Designing an antibody Fv against a Xanthomonadales copper chaperone

The binder covers a surface of this copper chaperone made of two helical stretches and their neighbouring loops, where charged side chains lie among small and hydrophobic ones. All structures and binding effects described here come from computation, not measurement.

Target sequence: MEYQIDLAGAKPDLGAAQQTLHAIDPAALMAVDFSGRQLRVATVLSAEDLRATLRRAGLEVRDSDLQRLPSTCCGGCGG

Starting Fv: VH: DVQLVEPGAELVQPGASVKMSCKASGYTFTSRYINWEKQRPGKGLEWIGNIYAGNGNTNYDDKFKSKATLTIDTSSNTAYMQLSSLTSEDSAVYYCTRYNPYGGMYWGQGTSVTVSS VL: DIVMTQSQKFMSTSVGDRVSITCKASQNVRVLLAWYQQKPGQSPKALIYLASNRDTGVPDRFTGSGSGTDFTLTISNVQSEDLADYFCLQEYSTSLTFGGGTKLEIK

Folding the sequences together gives this model.
């Protein structure tokens, strides 16, 4: 599954988020865009599991901040 | 170093309110939750609620929604909990805590509240 | 709420023994579980985070294991200073919930 998260101006500890995420899903990928406003996560975790993980790193993620992306649309999503 | 500093003791009368503080240092206060827990003598810990210091959003356990009010003051890096309508069942040690993604939670030293008549 | 159950309220042991303290969650908390030690008059001290990682300064004789709903804190080579209450904490839900604790007594 792939998620896009609107950080809404928050400046979380992304290293901490990645460490906690990898403790649950070692194959997960996490990247922030150039502006620092969007977080993209590729993981096997559900949205609920991901929110629990990110809360530990001090990132409050509401349903309106989180969007699940089509997992089959890697090359055709358009940048 | 991350520190959470609480006052040590409050002696209060039944029916009154008490407001206790948790002064944070050593990190960016607005980037973390502050949790609050209650521990009565010989009893386990109960989560009261938390507040996200970045936006003031709160979550409360249902048992404490009418008892506790959580606030923050970003100018002093301080979280507050007010307990209202105090009874003897509110006599406890109250902790503030913060998640630590690299280890166990950070704990304040606790505020001992004694409700006496 | 996620209920955390520690079925052993008291355990008695001797120095040098190995003891295991269990914690069961009423639903899957993945590895978002921690273990704490608390001595009278003190704040809880962290032992284990994310089910199996020792916190800074915690001796190797403390080991955490499990995932999902069943978790174990194992203390090998118990020392006299290990006299304390031990409790688990789940960090999966917004509402933090704690085990009721296991008091370890040293003969």
């Amino acid at each position: 599954m792939e998620y896009q998260i609107d950080l809404a101006g928050a400046k979380p500890d992304l290293g901490a988020a990645q460490q906690t995420l990898h403790a649950i899903d070692p194959a997960a990928l996490m990247a922030v865009d150039f502006s620092g406003r969007q977080l993209r996560v590729a993981t096997v975790l559900s949205a609920e599991d991901l929110r629990a993980t990110l809360r530990r790193a001090g990132l409050e993620v509401r349903d309106s901040d989180l969007q699940r992306l089509p997992s089959t649309c890697c090359g055709g999503c358009g940048g | 170093d991350v520190q959470l500093v609480e006052p040590g003791a409050e002696l209060v009368q039944p029916g009154a309110s008490v407001k206790m503080s948790c002064k944070a240092s050593g990190y960016t206060f607005t980037s973390r939750y502050i949790n609050w827990e209650k521990q009565r003598p010989g009893k386990g810990l109960e989560w009261i609620g938390n507040i996200y210091a970045g936006n003031g959003n709160t979550n409360y356990d249902d048992k404490f929604k009418s008892k506790a009010t959580l606030t923050i003051d970003t100018s002093s890096n301080t979280a507050y909990m007010q307990l209202s309508s105090l009874t003897s069942e509110d006599s406890a040690v109250y902790y503030c805590t913060r998640y630590n993604p690299y280890g166990g939670m950070y704990w304040g030293q606790g505020t001992s509240v004694t409700v006496s008549s | 709420d996620i209920v955390m159950t520690q079925s052993q309220k008291f355990m008695s042991t001797s120095v040098g023994d190995r003891v295991s303290i269990t914690c069961k969650a009423s639903q899957n908390v993945r590895v978002l579980l921690a273990w704490y030690q608390q001595k009278p008059g003190q704040s809880p001290k962290a032992l284990i985070y994310l089910a199996s990682n020792r916190d800074t300064g915690v001796p190797d004789r403390f080991t955490g294991s499990g995932s999902g709903t069943d978790f174990t804190l194992t203390i090998s080579n118990v020392q006299s200073e290990d006299l304390a209450d031990y409790f688990c904490l789940q960090e999966y839900s917004t509402s933090l919930t704690f085990g009721g604790g296991t008091k370890l007594e040293i003969k």

Binder residues are marked HC (heavy chain) or LC (light chain), and unmarked residues belong to the target. Numbering is sequential along each chain. Every step modifies the incumbent, the best design so far.

Step 1 is HC Y102D + LC Y49K. HC Y102, in CDR-H3, hydrogen-bonds to D13 and the A16 backbone and rests against Q19; framework residue LC Y49 grazes R56. The predicted outcome is a large loss of binding. The aspartate holds only a hydrogen bond to Q19, and the lysine finds no steady partner. Lost ring packing may contribute, as may placing like charges near D13 and R56.

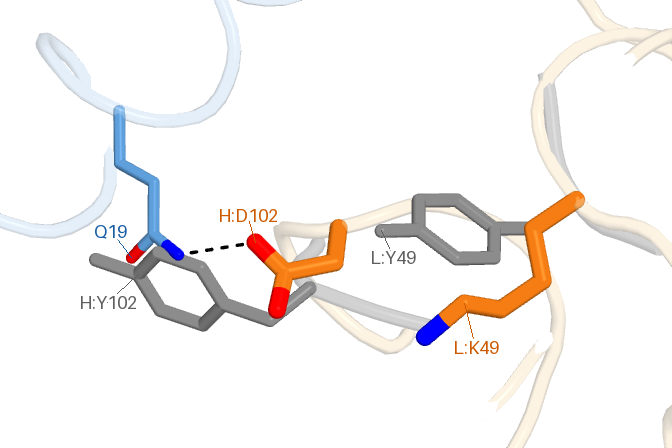
HC Y102D + LC Y49K near Q19, with the old binder laid onto the new pose, old side chains gray, new ones orange and target residues blue. Only one of the repeated predictions is pictured each time, with dashes for its possible hydrogen bonds; the text follows the consensus of the predictions, so the two can differ.

Step 2, HC Y102F + LC Y92F, removes the hydroxyls from tyrosines that hydrogen-bond to D13 and, from CDR-L3, to D49. The pair greatly weakens predicted affinity. Both rings still pack, though less extensively, and those bonds disappear, suggesting that at least one hydroxyl matters against these acidic residues.

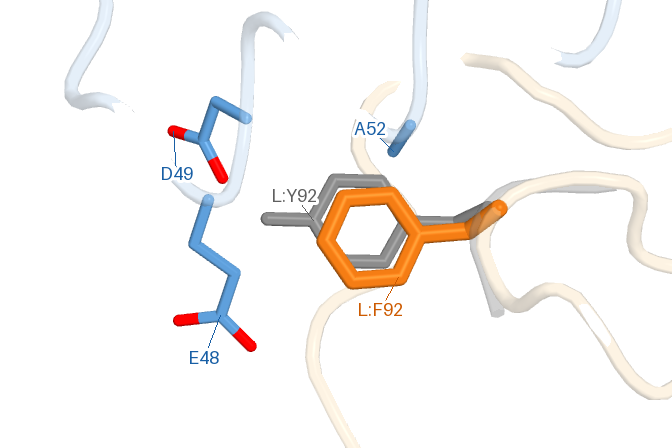
LC Y92F beside E48, D49 and A52.

Step 3 is HC N100E + LC V31A. The backbone of HC N100 in CDR-H3 bonds to R56, while LC V31 in CDR-L1 brushes A23 and I24. Modelled binding deteriorates sharply. The glutamate makes no steady contact, and neighbouring HC Y99 and HC P101 lose packing. CDR-H3 may have shifted, though either substitution could be responsible.

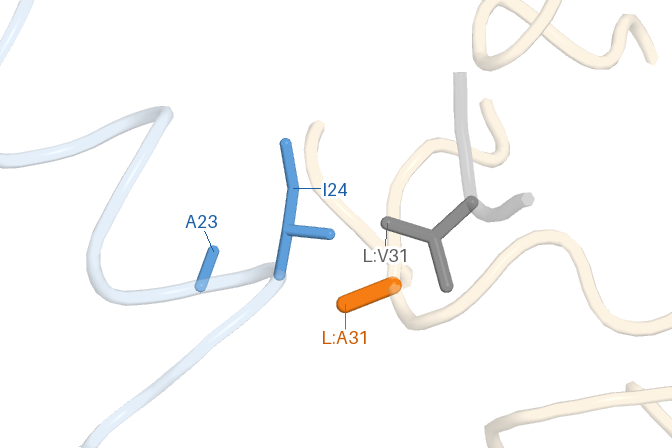
LC V31A beside A23 and I24.

Step 4, HC N100Q + HC P101Q, changes that same R56 partner and the adjacent proline, which lies against A16 and A57. With these substitutions, the complex is expected to form less readily. HC Q101 bonds to D13, but HC Q100 only skims R56 and HC Y102 loses its hydrogen bonds. The rigid proline plausibly helps hold the loop in shape.

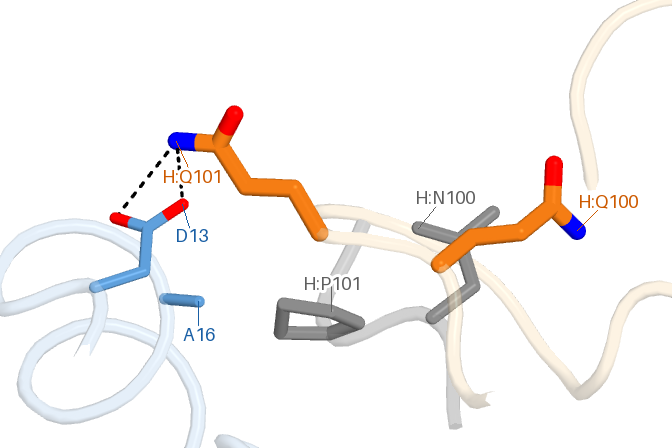
HC N100Q + HC P101Q near D13 and A16, with the old binder laid onto the new pose.

Step 5 is HC Y52T + LC S93Q. HC Y52 in CDR-H2 leans on E60, and LC S93 in CDR-L3 grazes R55. The variant is predicted to bind less strongly. The glutamine remains marginal and the threonine has no steady contact, probably because it lacks the ring's reach.

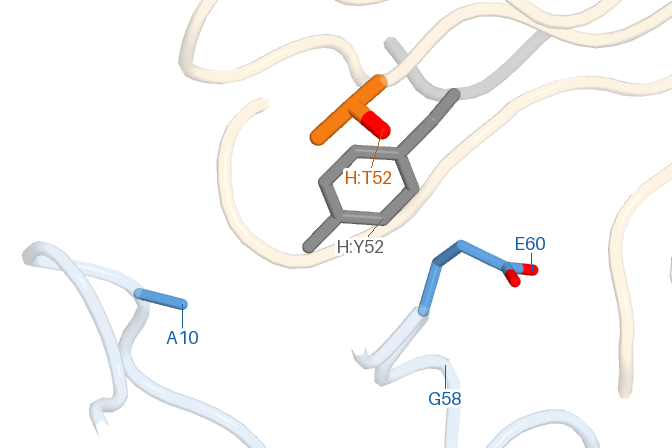
HC Y52T with A10, G58 and E60.

Step 6, HC S31Y + HC N55S, alters CDR-H1 and CDR-H2 residues that lightly touch G58 and E60, respectively. Versus the incumbent, it binds better in the prediction, and both substitutions are carried forward. HC Y31 lies against K11, while HC S55 has no steady contact in this model. An aromatic ring suits lysine's long hydrocarbon stem and may explain the gain, although neither change is tested alone.

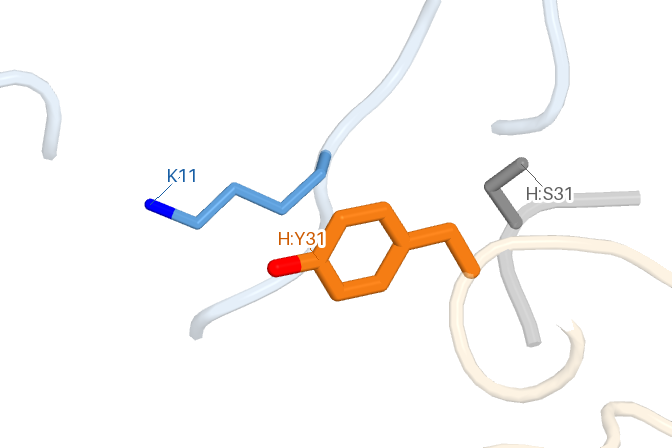
HC S31Y beside K11.

Step 7 is HC Y52K + HC G103P. In this incumbent HC Y52 only skims A10, K11 and G58, and the backbone of HC G103 in CDR-H3 bonds to R56. The computed outcome is a large loss of binding. The lysine scarcely reaches G58, and the proline loses the R56 bond. Proline restricts the backbone and may forbid a shape that glycine allows.

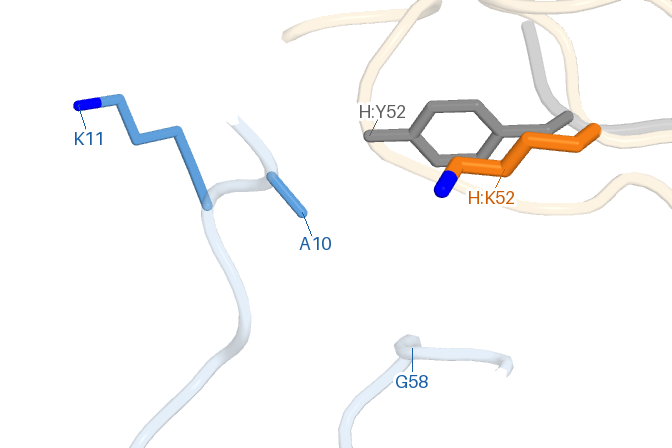
HC Y52K with A10, K11 and G58.

Step 8 is HC G54W + LC R30L. HC G54 in CDR-H2 has no steady contact; LC R30 in CDR-L1 touches I24 and forms a salt bridge with D49. The pair improves predicted affinity and joins the incumbent. The tryptophan covers G9 and A10, whose small size probably lets a broad ring lie close. HC Y31 adds packing with A10 and P12 and a bond to the K11 backbone, and the leucine rests against D49. These contacts apparently outweigh losing the salt bridge and the bond from HC Y102 to D13.

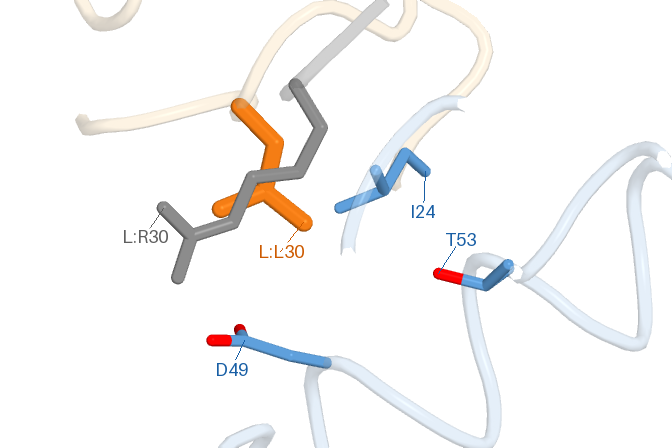
LC R30L with I24, D49 and T53.

Step 9 is HC N57D + HC P101E. HC N57 in CDR-H2 hydrogen-bonds to E60; HC P101 touches A16 and bonds through its backbone to R56. Predicted binding deteriorates badly. The glutamate packs against A16 and A57 without the R56 bond, and the aspartate disengages. Replacing a hydrogen-bond donor with a negative charge likely repels E60.

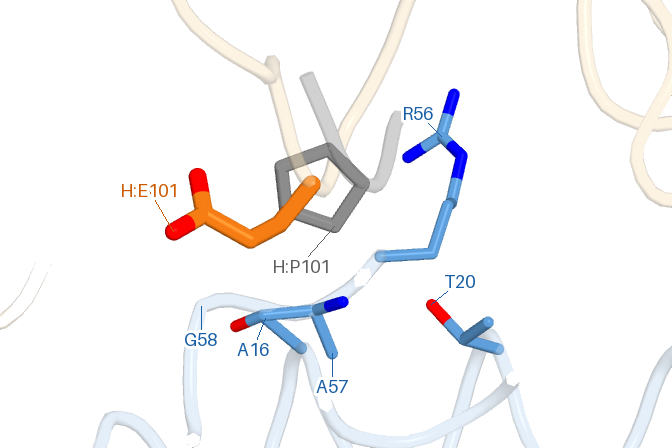
HC P101E with A16, T20, R56, A57 and G58.

Step 10 is HC Y99Q + HC N100E, in CDR-H3. The tyrosine lies against R55 and R56, and the asparagine's backbone bonds to R56. The complex is expected to form about as readily, so the incumbent stays. HC Q99 touches R56 and bonds to the R55 backbone, while HC E100 keeps its backbone bond. Main-chain contacts can survive a change of side chain, which may explain the tolerance here.

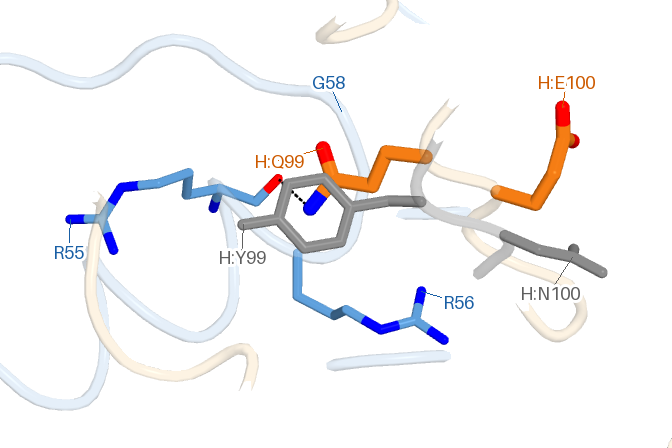
HC Y99Q + HC N100E with R55, R56 and G58.

Step 11, HC Y99Q + LC E91Y, replaces the same tyrosine along with the CDR-L3 glutamate that forms a salt bridge with R56. The variant is predicted to bind far less strongly. HC Q99 bonds to the target backbone, and LC Y91 touches R56 but cannot pair with its charge. Since HC Y99Q is tolerated in step 10, the missing salt bridge is the likelier cause.

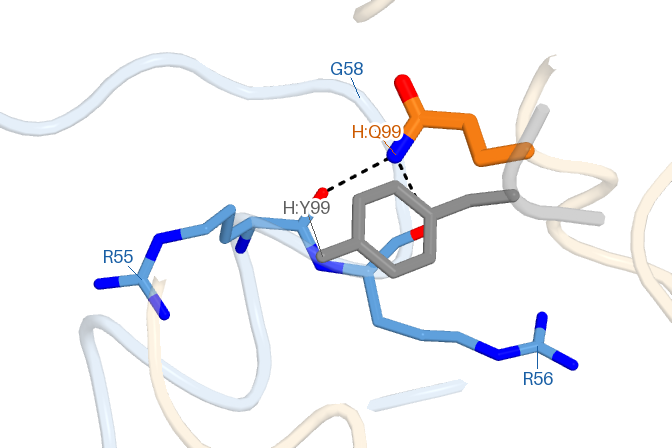
HC Y99Q with R55, R56 and G58.

Step 12, HC N57R + HC Y102R, replaces the amide bonded to E60 and the ring lying on A16 and Q19. Versus the incumbent, it is modelled to bind worse. The arginines form salt bridges with E60 and D13, but HC R57 also approaches the positive R62, and HC Y31 and HC Y33 lose contacts. Repulsion and disturbed packing may cost more than the new charge pairs return.

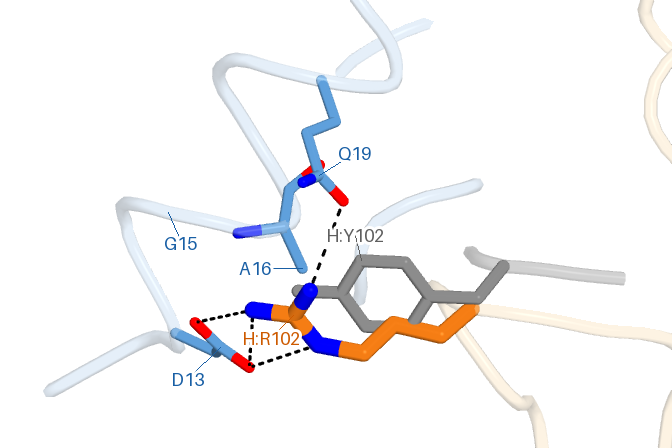
HC Y102R with D13, G15, A16 and Q19.

Step 13, HC G103D + LC E91Y, changes residues that hold R56 by a backbone bond and a salt bridge, respectively. The predicted outcome is a large loss of binding. The variant cannot be placed reliably on the target, so its contacts are unknown; disruption around R56 is a plausible guess.

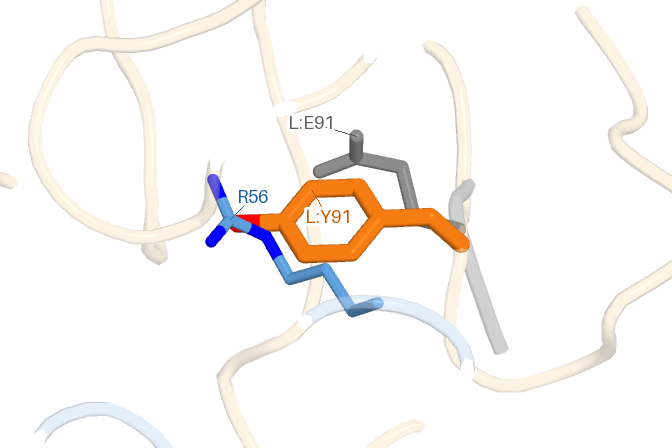
LC E91Y near R56, with the variant laid onto the earlier design's pose.

Step 14 is HC Y52N + HC N100E. HC Y52 now lies against G58 and E60 and bonds to the G58 backbone, while HC N100 has its backbone bond to R56. The pair weakens computed affinity. HC N52 bonds to E60, but HC E100 only grazes R56 and HC Y31 loosens its hold. A new polar contact seemingly does not make up for these losses and the missing ring.

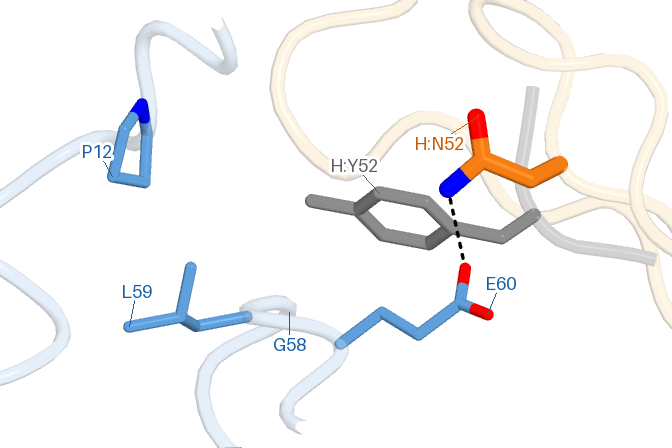
HC Y52N with P12, G58, L59 and E60.

Step 15 is HC W54L + LC Y92N. The tryptophan covers G9 and A10; the tyrosine spans E48, D49 and A52 and bonds to D49 and R55. Predicted binding deteriorates. The leucine reaches only A10, and the asparagine keeps the hydrogen bonds without the packing. Aromatic surface therefore appears useful at one or both sites.

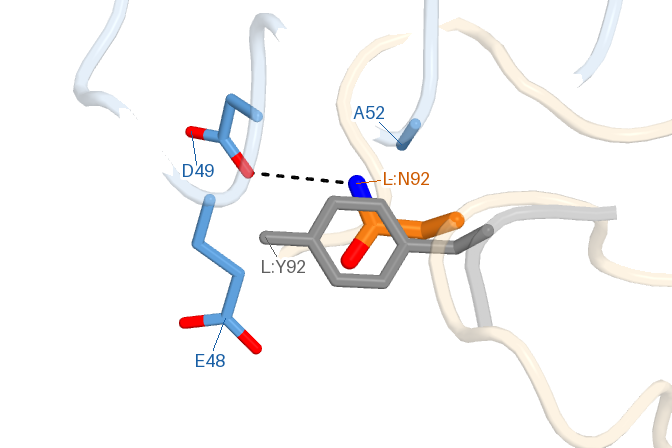
LC Y92N beside E48, D49 and A52.

Step 16, HC Y99W + LC Y92W, enlarges the ring against R55 and R56 and the ring across E48, D49 and A52. The complex is expected to form less readily. LC W92 keeps most contacts, but HC W99 packs against A57 and G58 instead, and HC Y31 loses its K11 bond and P12 contact. The extra bulk may displace the heavy-chain loops.

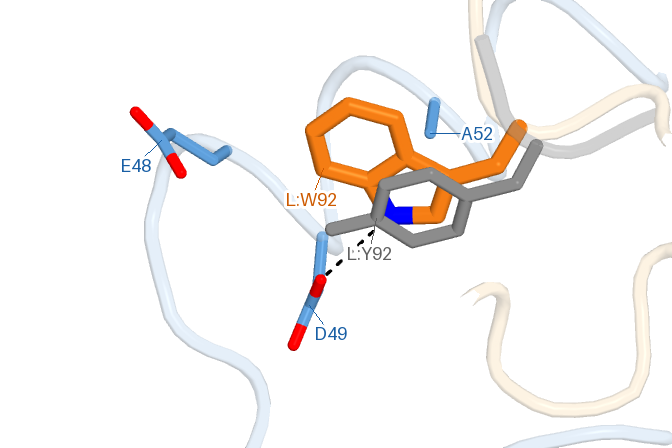
LC Y92W beside E48, D49 and A52.

Step 17, HC Y31N + HC Y99L, replaces the ring along A10, K11 and P12 and the ring against R55 and R56. The variant is predicted to bind about as strongly, and the incumbent stays. HC N31 retains K11 and P12, including the backbone bond, HC L99 touches R56, and HC Y102 regains D13. Smaller residues apparently suffice when these contacts are present.

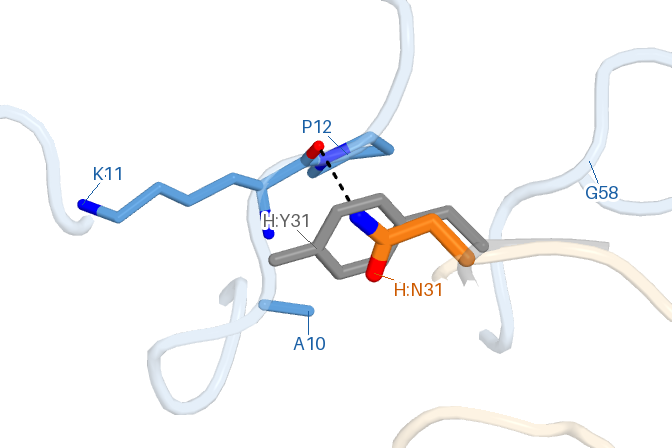
HC Y31N with A10, K11, P12 and G58.

The best design is the incumbent from step 8, HC S31Y + HC G54W + HC N55S + LC R30L. It is predicted to bind far better than the start, with a confidently modelled interface in which HC S55 also bonds to E60.

Final Fv: VH: DVQLVEPGAELVQPGASVKMSCKASGYTFTYRYINWEKQRPGKGLEWIGNIYAWSGNTNYDDKFKSKATLTIDTSSNTAYMQLSSLTSEDSAVYYCTRYNPYGGMYWGQGTSVTVSS VL: DIVMTQSQKFMSTSVGDRVSITCKASQNVLVLLAWYQQKPGQSPKALIYLASNRDTGVPDRFTGSGSGTDFTLTISNVQSEDLADYFCLQEYSTSLTFGGGTKLEIK

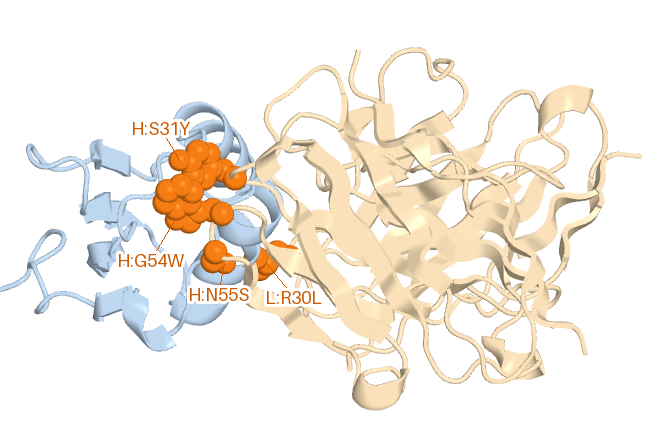
The final complex, with the target pale blue, the binder pale orange and side chains that differ from the start shown as orange spheres.

The predictions favor a binder built around R55 and R56, with an acid at LC 91 and a CDR-H3 backbone that bonds to R56, keeping HC P101 and HC G103. Around this centre they favor tyrosines at HC 52, HC 102 and LC 92, which offer both packing and hydrogen bonds, and a neutral donor at HC 57 facing E60. They also favor covering the loop from G9 to P12, with tryptophan at HC 54 and tyrosine or asparagine at HC 31. HC 99 can accept glutamine or leucine, and LC 30 need not be charged.

Because substitutions come in pairs, these individual preferences remain inferences. The predictions disfavor designs that lose the R56 salt bridge, put charges at HC 57 or HC 102, give up the ring at HC 52, or enlarge HC 99 and LC 92 together.